Nanobody variants against nephrocystin 1

Target, nephrocystin 1 (Boreoeutheria): MLARRQRDPLQALRRRNQELKQQVDSLLSESQLKEALEPNKRQHIYQRCIQLKQAIDENKNALQKLSKADESAPVANYNQRKEEEHTLLDKLTQQLQGLAVTISRENITEYASFLPFFFLF

Starting nanobody, numbered sequentially along the chain: QVQLVESGGGLVQPGGSLRLSCVASGFNSSSIFLPGWGWFRQAPGKEREGLSRITDSYKATTSYSDSVKGRFTISRDNAKNTVYLQMNSLKPEDTAVYYCARYGLVLETPEEMYYWGQGTQVTVSS

Co-folded model of the target and the binder:
């Protein structure tokens, strides 16, 4: 047991990422409602998107700082668990990017959601 | 304030190799997504051509145009805000000005933006 770490910082980041996931899911659901067309609601969606992006970036940075992790046997698959959190944060980022493109393009069909640059991803 | 600077161009013989670098600076807005980078080129009298793309994601995804697939390799170093293009087996038809681009999603407006460098000349000739 690593006594100098009273809390598992990876587990703390995982809990925060799950909270972020719930907030992103909520924002995406809200953005699909017809009420989201109102100017005040659109402003609210923009501000929440910015706040969530900032929180995701903070968690990405914190997760990166765990690069020198202790792989003792009690924390099996530590690197795999770190990779899972990176994957989740990537997914959340991609979901917010998709929302940002939709808002920026207004009335743009799905086949023009990104420049050809991202057609292959 | 945003600036992209390409380097590594020059004159090389057919079959040779070059490595291009592009460093970005001046992005300080917390309300911009930067999904990825691209490399493009433009030969005299031709339209600008997309060559390769790489995402900023933790597990980077890359893609290549058919004209360079297998010969060119894109990579990045997020810590240095730098993207690279390793160009091997160069041919005279690769002669062009090469541009890096940074794709951005500015949330404040909102808008999609490509930020371009000034370009670096690559000449493949005997």
């Amino acid at each position: 047991m690593l006594a100098r770490r009273q809390r598992d910082p990876l587990q703390a980041l995982r809990r925060r990422n799950q909270e972020l996931k719930q907030q992103v899911d909520s924002l995406l659901s809200e953005s699909q409602l017809k009420e989201a067309l109102e100017p005040n609601k659109r402003q609210h969606i923009y501000q929440r998107c910015i706040q969530l992006k900032q929180a995701i970036d903070e968690n990405k940075n914190a997760l990166q700082k765990l690069s020198k992790a202790d792989e003792s046997a009690p924390v099996a698959n530590y690197n795999q668990r770190k990779e899972e959190e990176h994957t989740l944060l990537d997914k959340l980022t991609q979901q917010l990017q998709g929302l940002a493109v939709t808002i920026s393009r207004e009335n743009i069909t799905e086949y023009a959601s990104f420049l050809p640059f991202f057609f292959l991803f | 304030q945003v600036q992209l600077v390409e380097s590594g161009g020059g004159l090389v013989q057919p079959g040779g190799s070059l490595r291009l670098s592009c460093v970005a600076s001046g992005f300080n807005s917390s309300s911009i997504f930067l999904p990825g980078w691209g490399w493009f080129r433009q030969a005299p009298g031709k339209e600008r051509e997309g060559l390769s793309r790489i995402t900023d994601s933790y597990k980077a995804t890359t893609s290549y145009s058919d004209s360079v697939k297998g010969r060119f390799t894109i990579s990045r170093d997020n810590a240095k805000n730098t993207v690279y293009l390793q160009m091997n087996s160069l041919k005279p038809e690769d002669t062009a000005v090469y541009y890096c681009a940074r794709y951005g999603l500015v949330l404040e407006t909102p808008e999609e933006m490509y930020y371009w460098g000034q370009g670096t000349q690559v000449t493949v000739s005997s």

However plausible, the structures and binding effects described here were all computed, and none was measured.

The first mutant was Y58D+Y114L. In the starting template, Y58 in CDR2 lay against target E83 and H86, hydrogen-bonded to E83 and made a backbone hydrogen bond to target D90, while Y114 in CDR3 touched target L115. With both substitutions, the binder's predicted hold on the target loosened greatly. No reliable bound arrangement emerged. Losing either aromatic ring could have been responsible, and the template was kept.

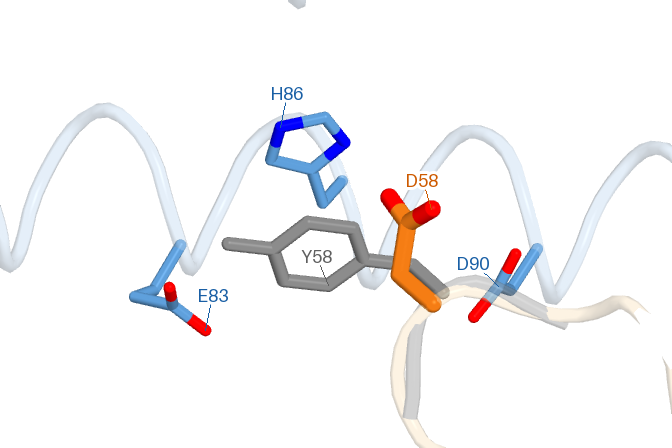
Y58D laid onto the template's pose near target E83, H86 and D90, with the old side chain gray, the new one orange and target residues blue. Throughout, dashed lines are the polar contacts of just the one model drawn; the text counts only contacts that most of the models share.

P110G replaced a CDR3 proline that rested against target Y46, I103 and S104. The prediction marked it as probably a neutral change. G110 made a backbone hydrogen bond to target S104 and binder R53 reached target F119, but binder T55 and E112 lost their packing against target F121 and R105, respectively. Gains and losses may have cancelled, and the template stayed as it was.

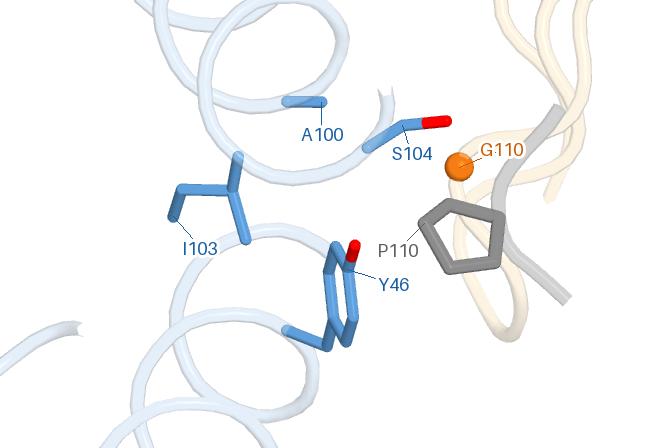
P110G with target Y46, A100, I103 and S104.

Y58K changed only the CDR2 tyrosine beside target E83, H86 and D90. When it was introduced into the template, predicted binding declined sharply. The mutant could not be placed with confidence and was set aside. Lysine might seem a natural partner for two acidic residues, but the site apparently valued a flat ring against E83 and H86 over a complementary charge.

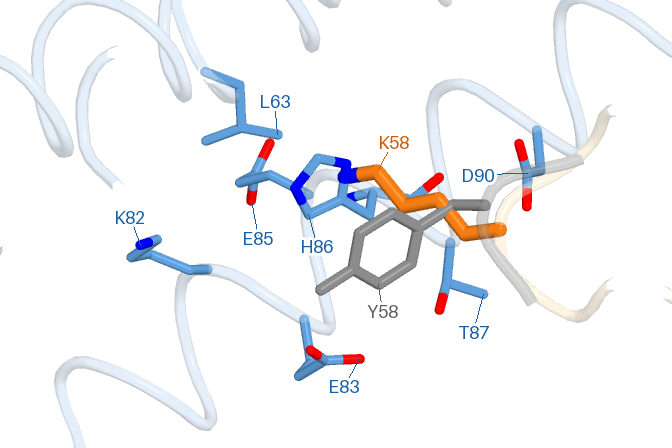
Y58K laid onto the template's pose, among target residues including E83, H86 and D90.

L105I altered a CDR3 leucine lying on Q97, A100 and V101 of a target helix. The predicted consequence for complex formation was a gain. I105 touched the same three residues, and binder E112 lost its packing against target R105, so the contacts did not explain the result. Isoleucine branches closer to the backbone and may have steadied the loop. This mutant became the template.

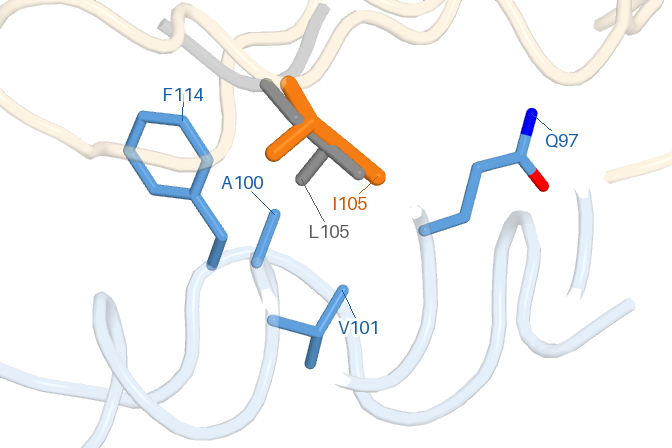
L105I with target Q97, A100, V101 and F114.

P35L+Y114N replaced a CDR1 proline that touched target Q97 and the CDR3 tyrosine that now lay against target F114 and L115. With this pair, the modelled grip on the target became far weaker. No dependable complex was obtained, and neither substitution was kept. The cause could have been a less rigid CDR1, the loss of a ring beside hydrophobic target residues, or both.

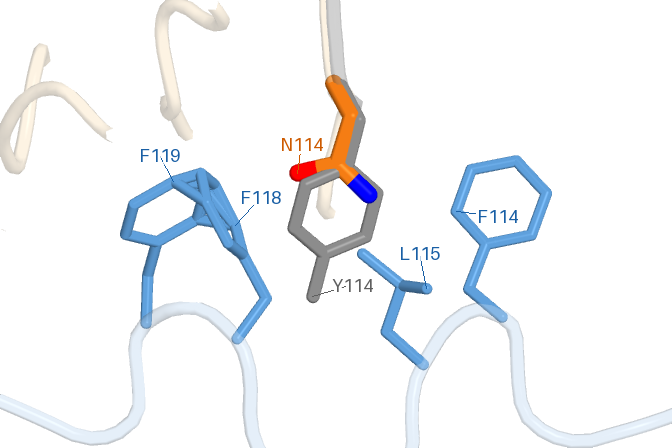
Y114N laid onto the template's pose near target F114, L115, F118 and F119.

P110G was next made in the template carrying I105, where the proline contacted target Y46 and S104. The mutant was predicted to be a better binder. G110 only grazed target Y46, A100, V101 and S104, but its neighbor T109 gained a backbone hydrogen bond to S104, and binder F40 met target F119. Binder I32 lost its backbone bond to target K53, and binder Y114 left target L115. Glycine may have let the loop settle differently, a freedom that paid off with I105 but not with L105. The substitution was carried forward.

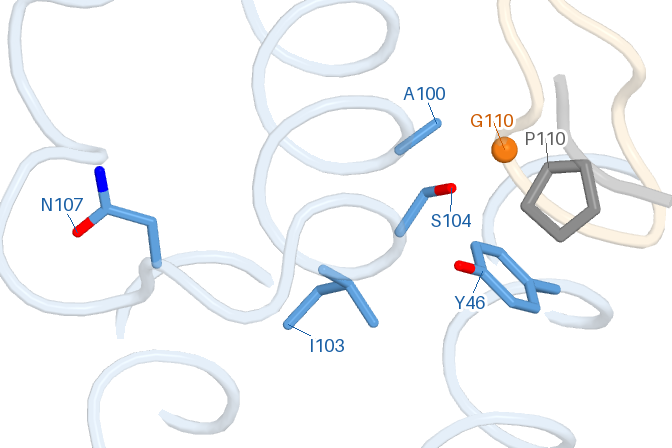
P110G with target Y46, A100, I103, S104 and N107.

A101V+E111L changed two CDR3 residues: A101 had no steady target contact, and E111 only brushed target S104. When both entered the template, computed binding declined. Neither new side chain engaged the target consistently. Binder F40 and Y114 lost target F119, and binder K59 lost a salt bridge to target E83. The effect was probably indirect, through loop shape or binder orientation, and the pair was dropped.

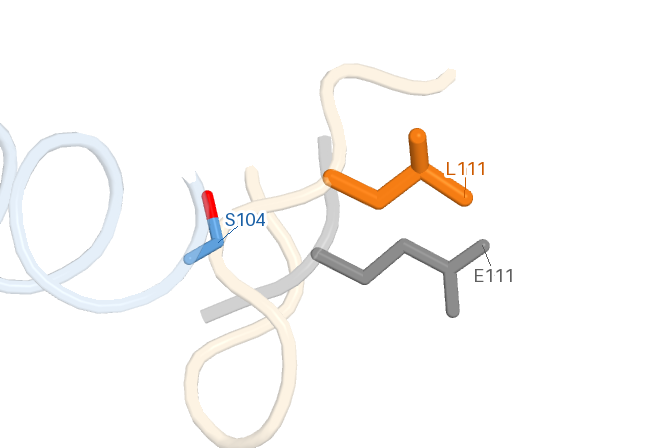
E111L with target S104.

G36V added a side chain at a CDR1 position with no lasting target contact. It made essentially no difference to predicted complex formation. V36 lay against target L115 and F119, and binder F40, R53 and K59 picked up contacts. However, binder R53 left target F117, L107 left target K53, and T109 lost a backbone bond to target Y46. The valine seemed to redistribute contacts without net benefit, so glycine stayed.

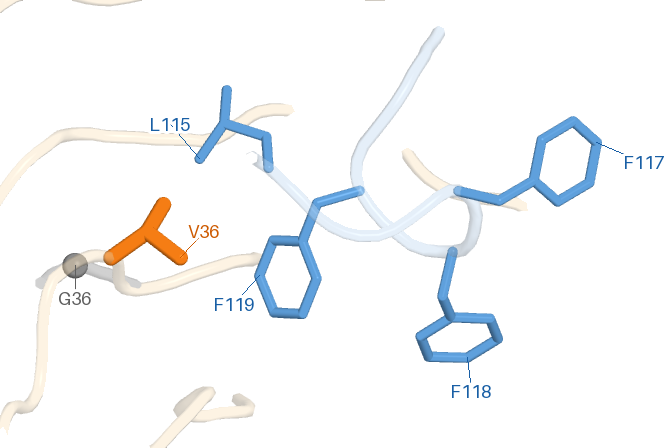
G36V with target L115, F117, F118 and F119.

Y103S shortened a CDR3 residue that leaned on target P116. With serine there, the binder's predicted hold loosened. S103 touched target F118, and binder I32 and L107 gained contacts with target K53 and C49, respectively. Binder F40, T109 and E112 lost their respective links to target F119, Y46 and V101. Serine was perhaps too small to support the surrounding interface, and it was not adopted.

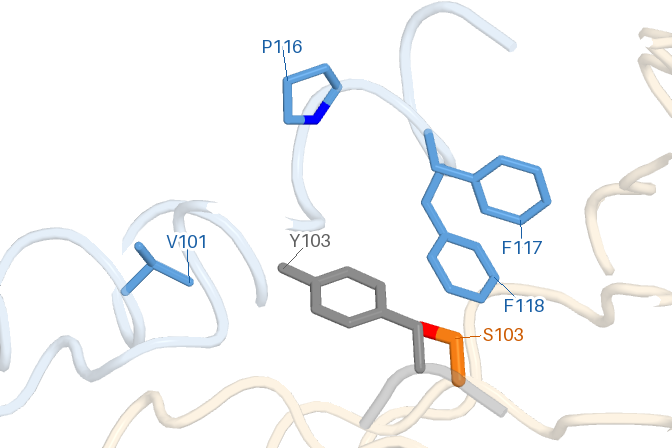
Y103S with target V101, P116, F117 and F118.

F33H replaced the CDR1 phenylalanine nestled among target K53, T93, L96 and Q97. The prediction pointed to a much worse binder. No trustworthy pose was found, and F33 was retained. Histidine is also a flat ring, but a smaller and more polar one, which probably suited L96 and the aliphatic parts of the neighboring side chains poorly.

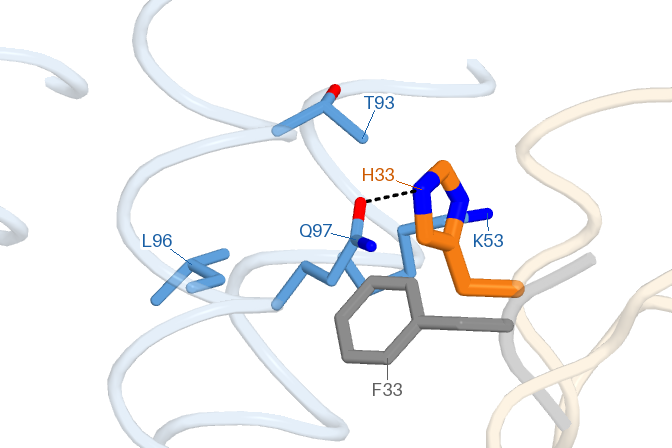
F33H with target K53, T93, L96 and Q97.

G38M put a long side chain on a CDR1 glycine that made only glancing contact with target F119. When it was added to the template, modelled binding held steady. M38 reached target F117, while binder F40 and Y114 both lost target F119. This looked like an even trade of hydrophobic contacts, and the template was left alone.

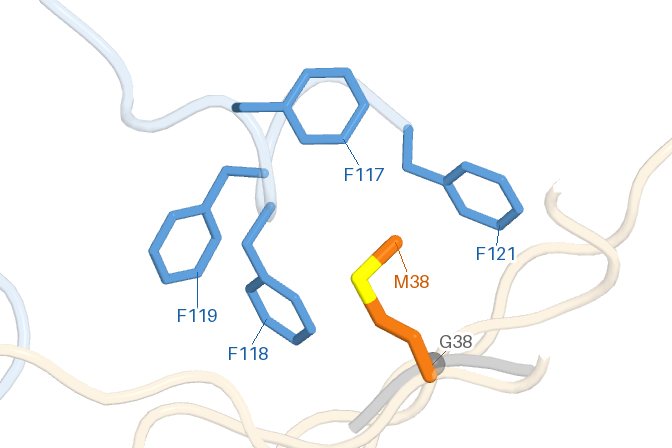
G38M with target F117, F118, F119 and F121.

L107W enlarged a CDR3 leucine that sat against target I50 and K53. The computed consequence for complex formation was a large loss. The mutant had no well-defined position on the target and was discarded. Tryptophan was probably too bulky for the space against this helix.

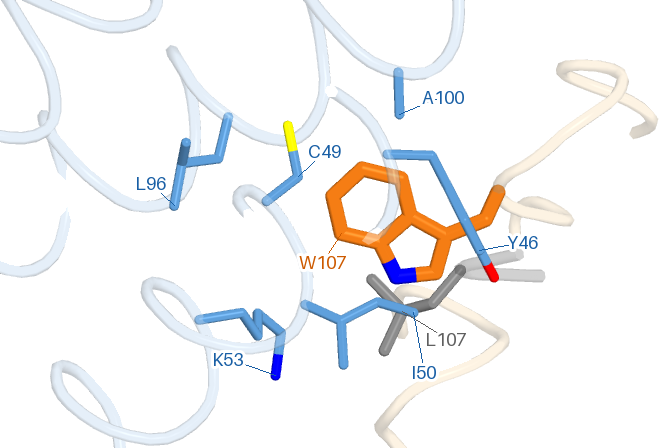
L107W with target Y46, C49, I50, K53, L96 and A100.

Y103E+L107I changed the CDR3 tyrosine on target P116 together with the leucine on target I50 and K53. With the two substitutions, the predicted hold on the target tightened. E103 lay against target F118, and I107 against target C49 and I50. Binder F33, I105 and E112 gained target C49, F118 and F117, respectively, while binder R53, T109 and Y114 lost their links to target F117, Y46 and F119. Isoleucine may have fitted the helix more closely, and glutamate offered more reach than serine, but neither substitution was tested alone. Both joined the template.

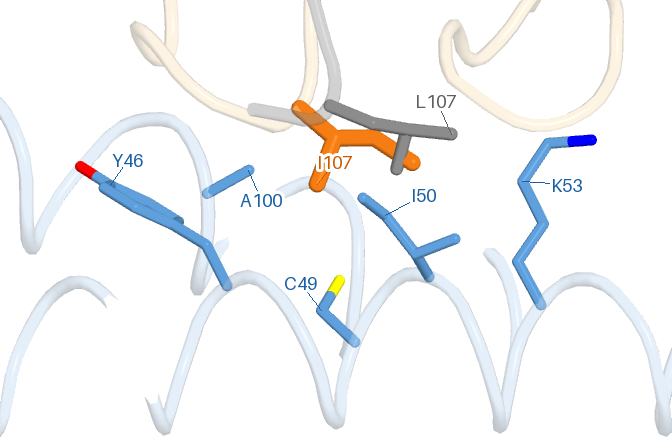
L107I with target Y46, C49, I50, K53 and A100.

Y58F removed the hydroxyl from the CDR2 tyrosine, which in this template rested on target E83 and H86 and made a backbone hydrogen bond to target D90. By prediction, it was probably a neutral change. F58 preserved all of these contacts. Set beside the lysine result, this suggested that the ring mattered and the hydroxyl was dispensable. The template kept Y58.

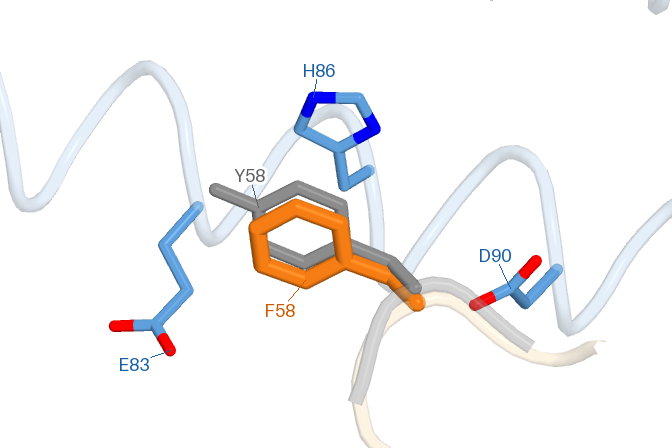
Y58F with target E83, H86 and D90.

E108P replaced a CDR3 glutamate that lay against target I50. When it was introduced into the template, predicted binding fell steeply. P108 merely skimmed target Y46 and no longer rested on I50. Proline restricts the backbone and may have distorted the loop next to binder I107. It was not kept.

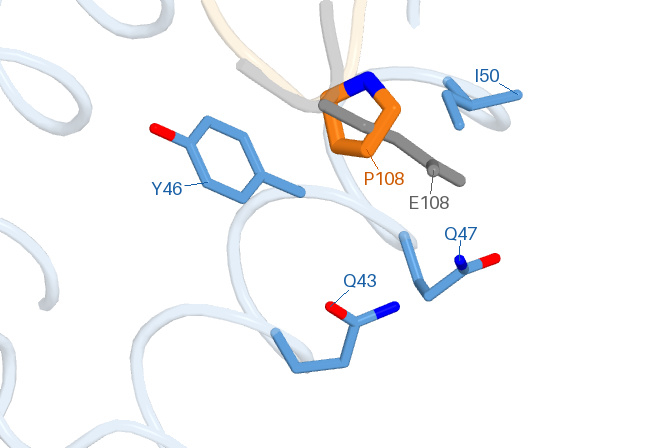
E108P with target Q43, Y46, Q47 and I50.

The best design overall carried Y103E+L105I+L107I+P110G. It was predicted to bind far better than the starting nanobody, and its interface was modelled with confidence.

Final sequence: QVQLVESGGGLVQPGGSLRLSCVASGFNSSSIFLPGWGWFRQAPGKEREGLSRITDSYKATTSYSDSVKGRFTISRDNAKNTVYLQMNSLKPEDTAVYYCAREGIVIETGEEMYYWGQGTQVTVSS

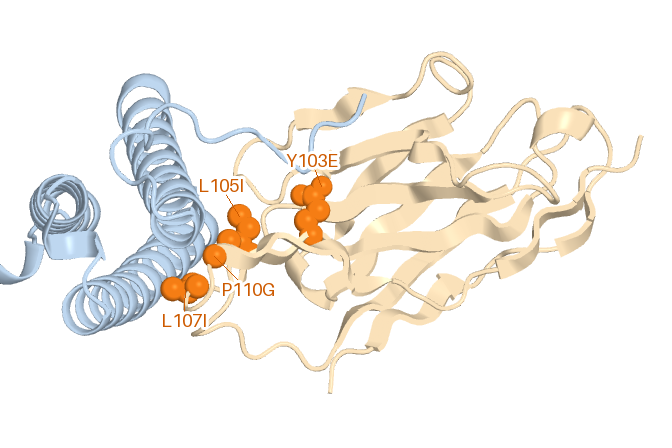
The whole final complex, with the target pale blue, the binder pale orange and the side chains that differ from the start as orange spheres.

Taken together, the predictions favored a binder that set two aromatic rings against the target's helices. Position 33 did best with a nonpolar ring, which in the final design sat among target C49, K53, T93, L96 and Q97. Position 58 accepted tyrosine or phenylalanine against target E83 and H86. In CDR3, the favored side chains were medium-sized, branched and hydrophobic: I105 on target Q97, V101 and F118, and I107, introduced together with E103, on target C49 and I50. Glycine at 110 helped once I105 was present.

Around this core, binder P35, R53, E103 and Y114 gathered on F118 in the target's phenylalanine-rich loop. Binder T109 made a backbone hydrogen bond to target S104, and binder E112 formed a salt bridge with target R105. Extra hydrophobic side chains at binder positions 36 and 38 reached that loop but brought no predicted benefit.

The predictions argued against histidine at binder position 33, lysine at 58, serine at 103, tryptophan at 107 and proline at 108. They also disfavored Y58D+Y114L, P35L+Y114N and A101V+E111L, although the blame within each pair remained unresolved.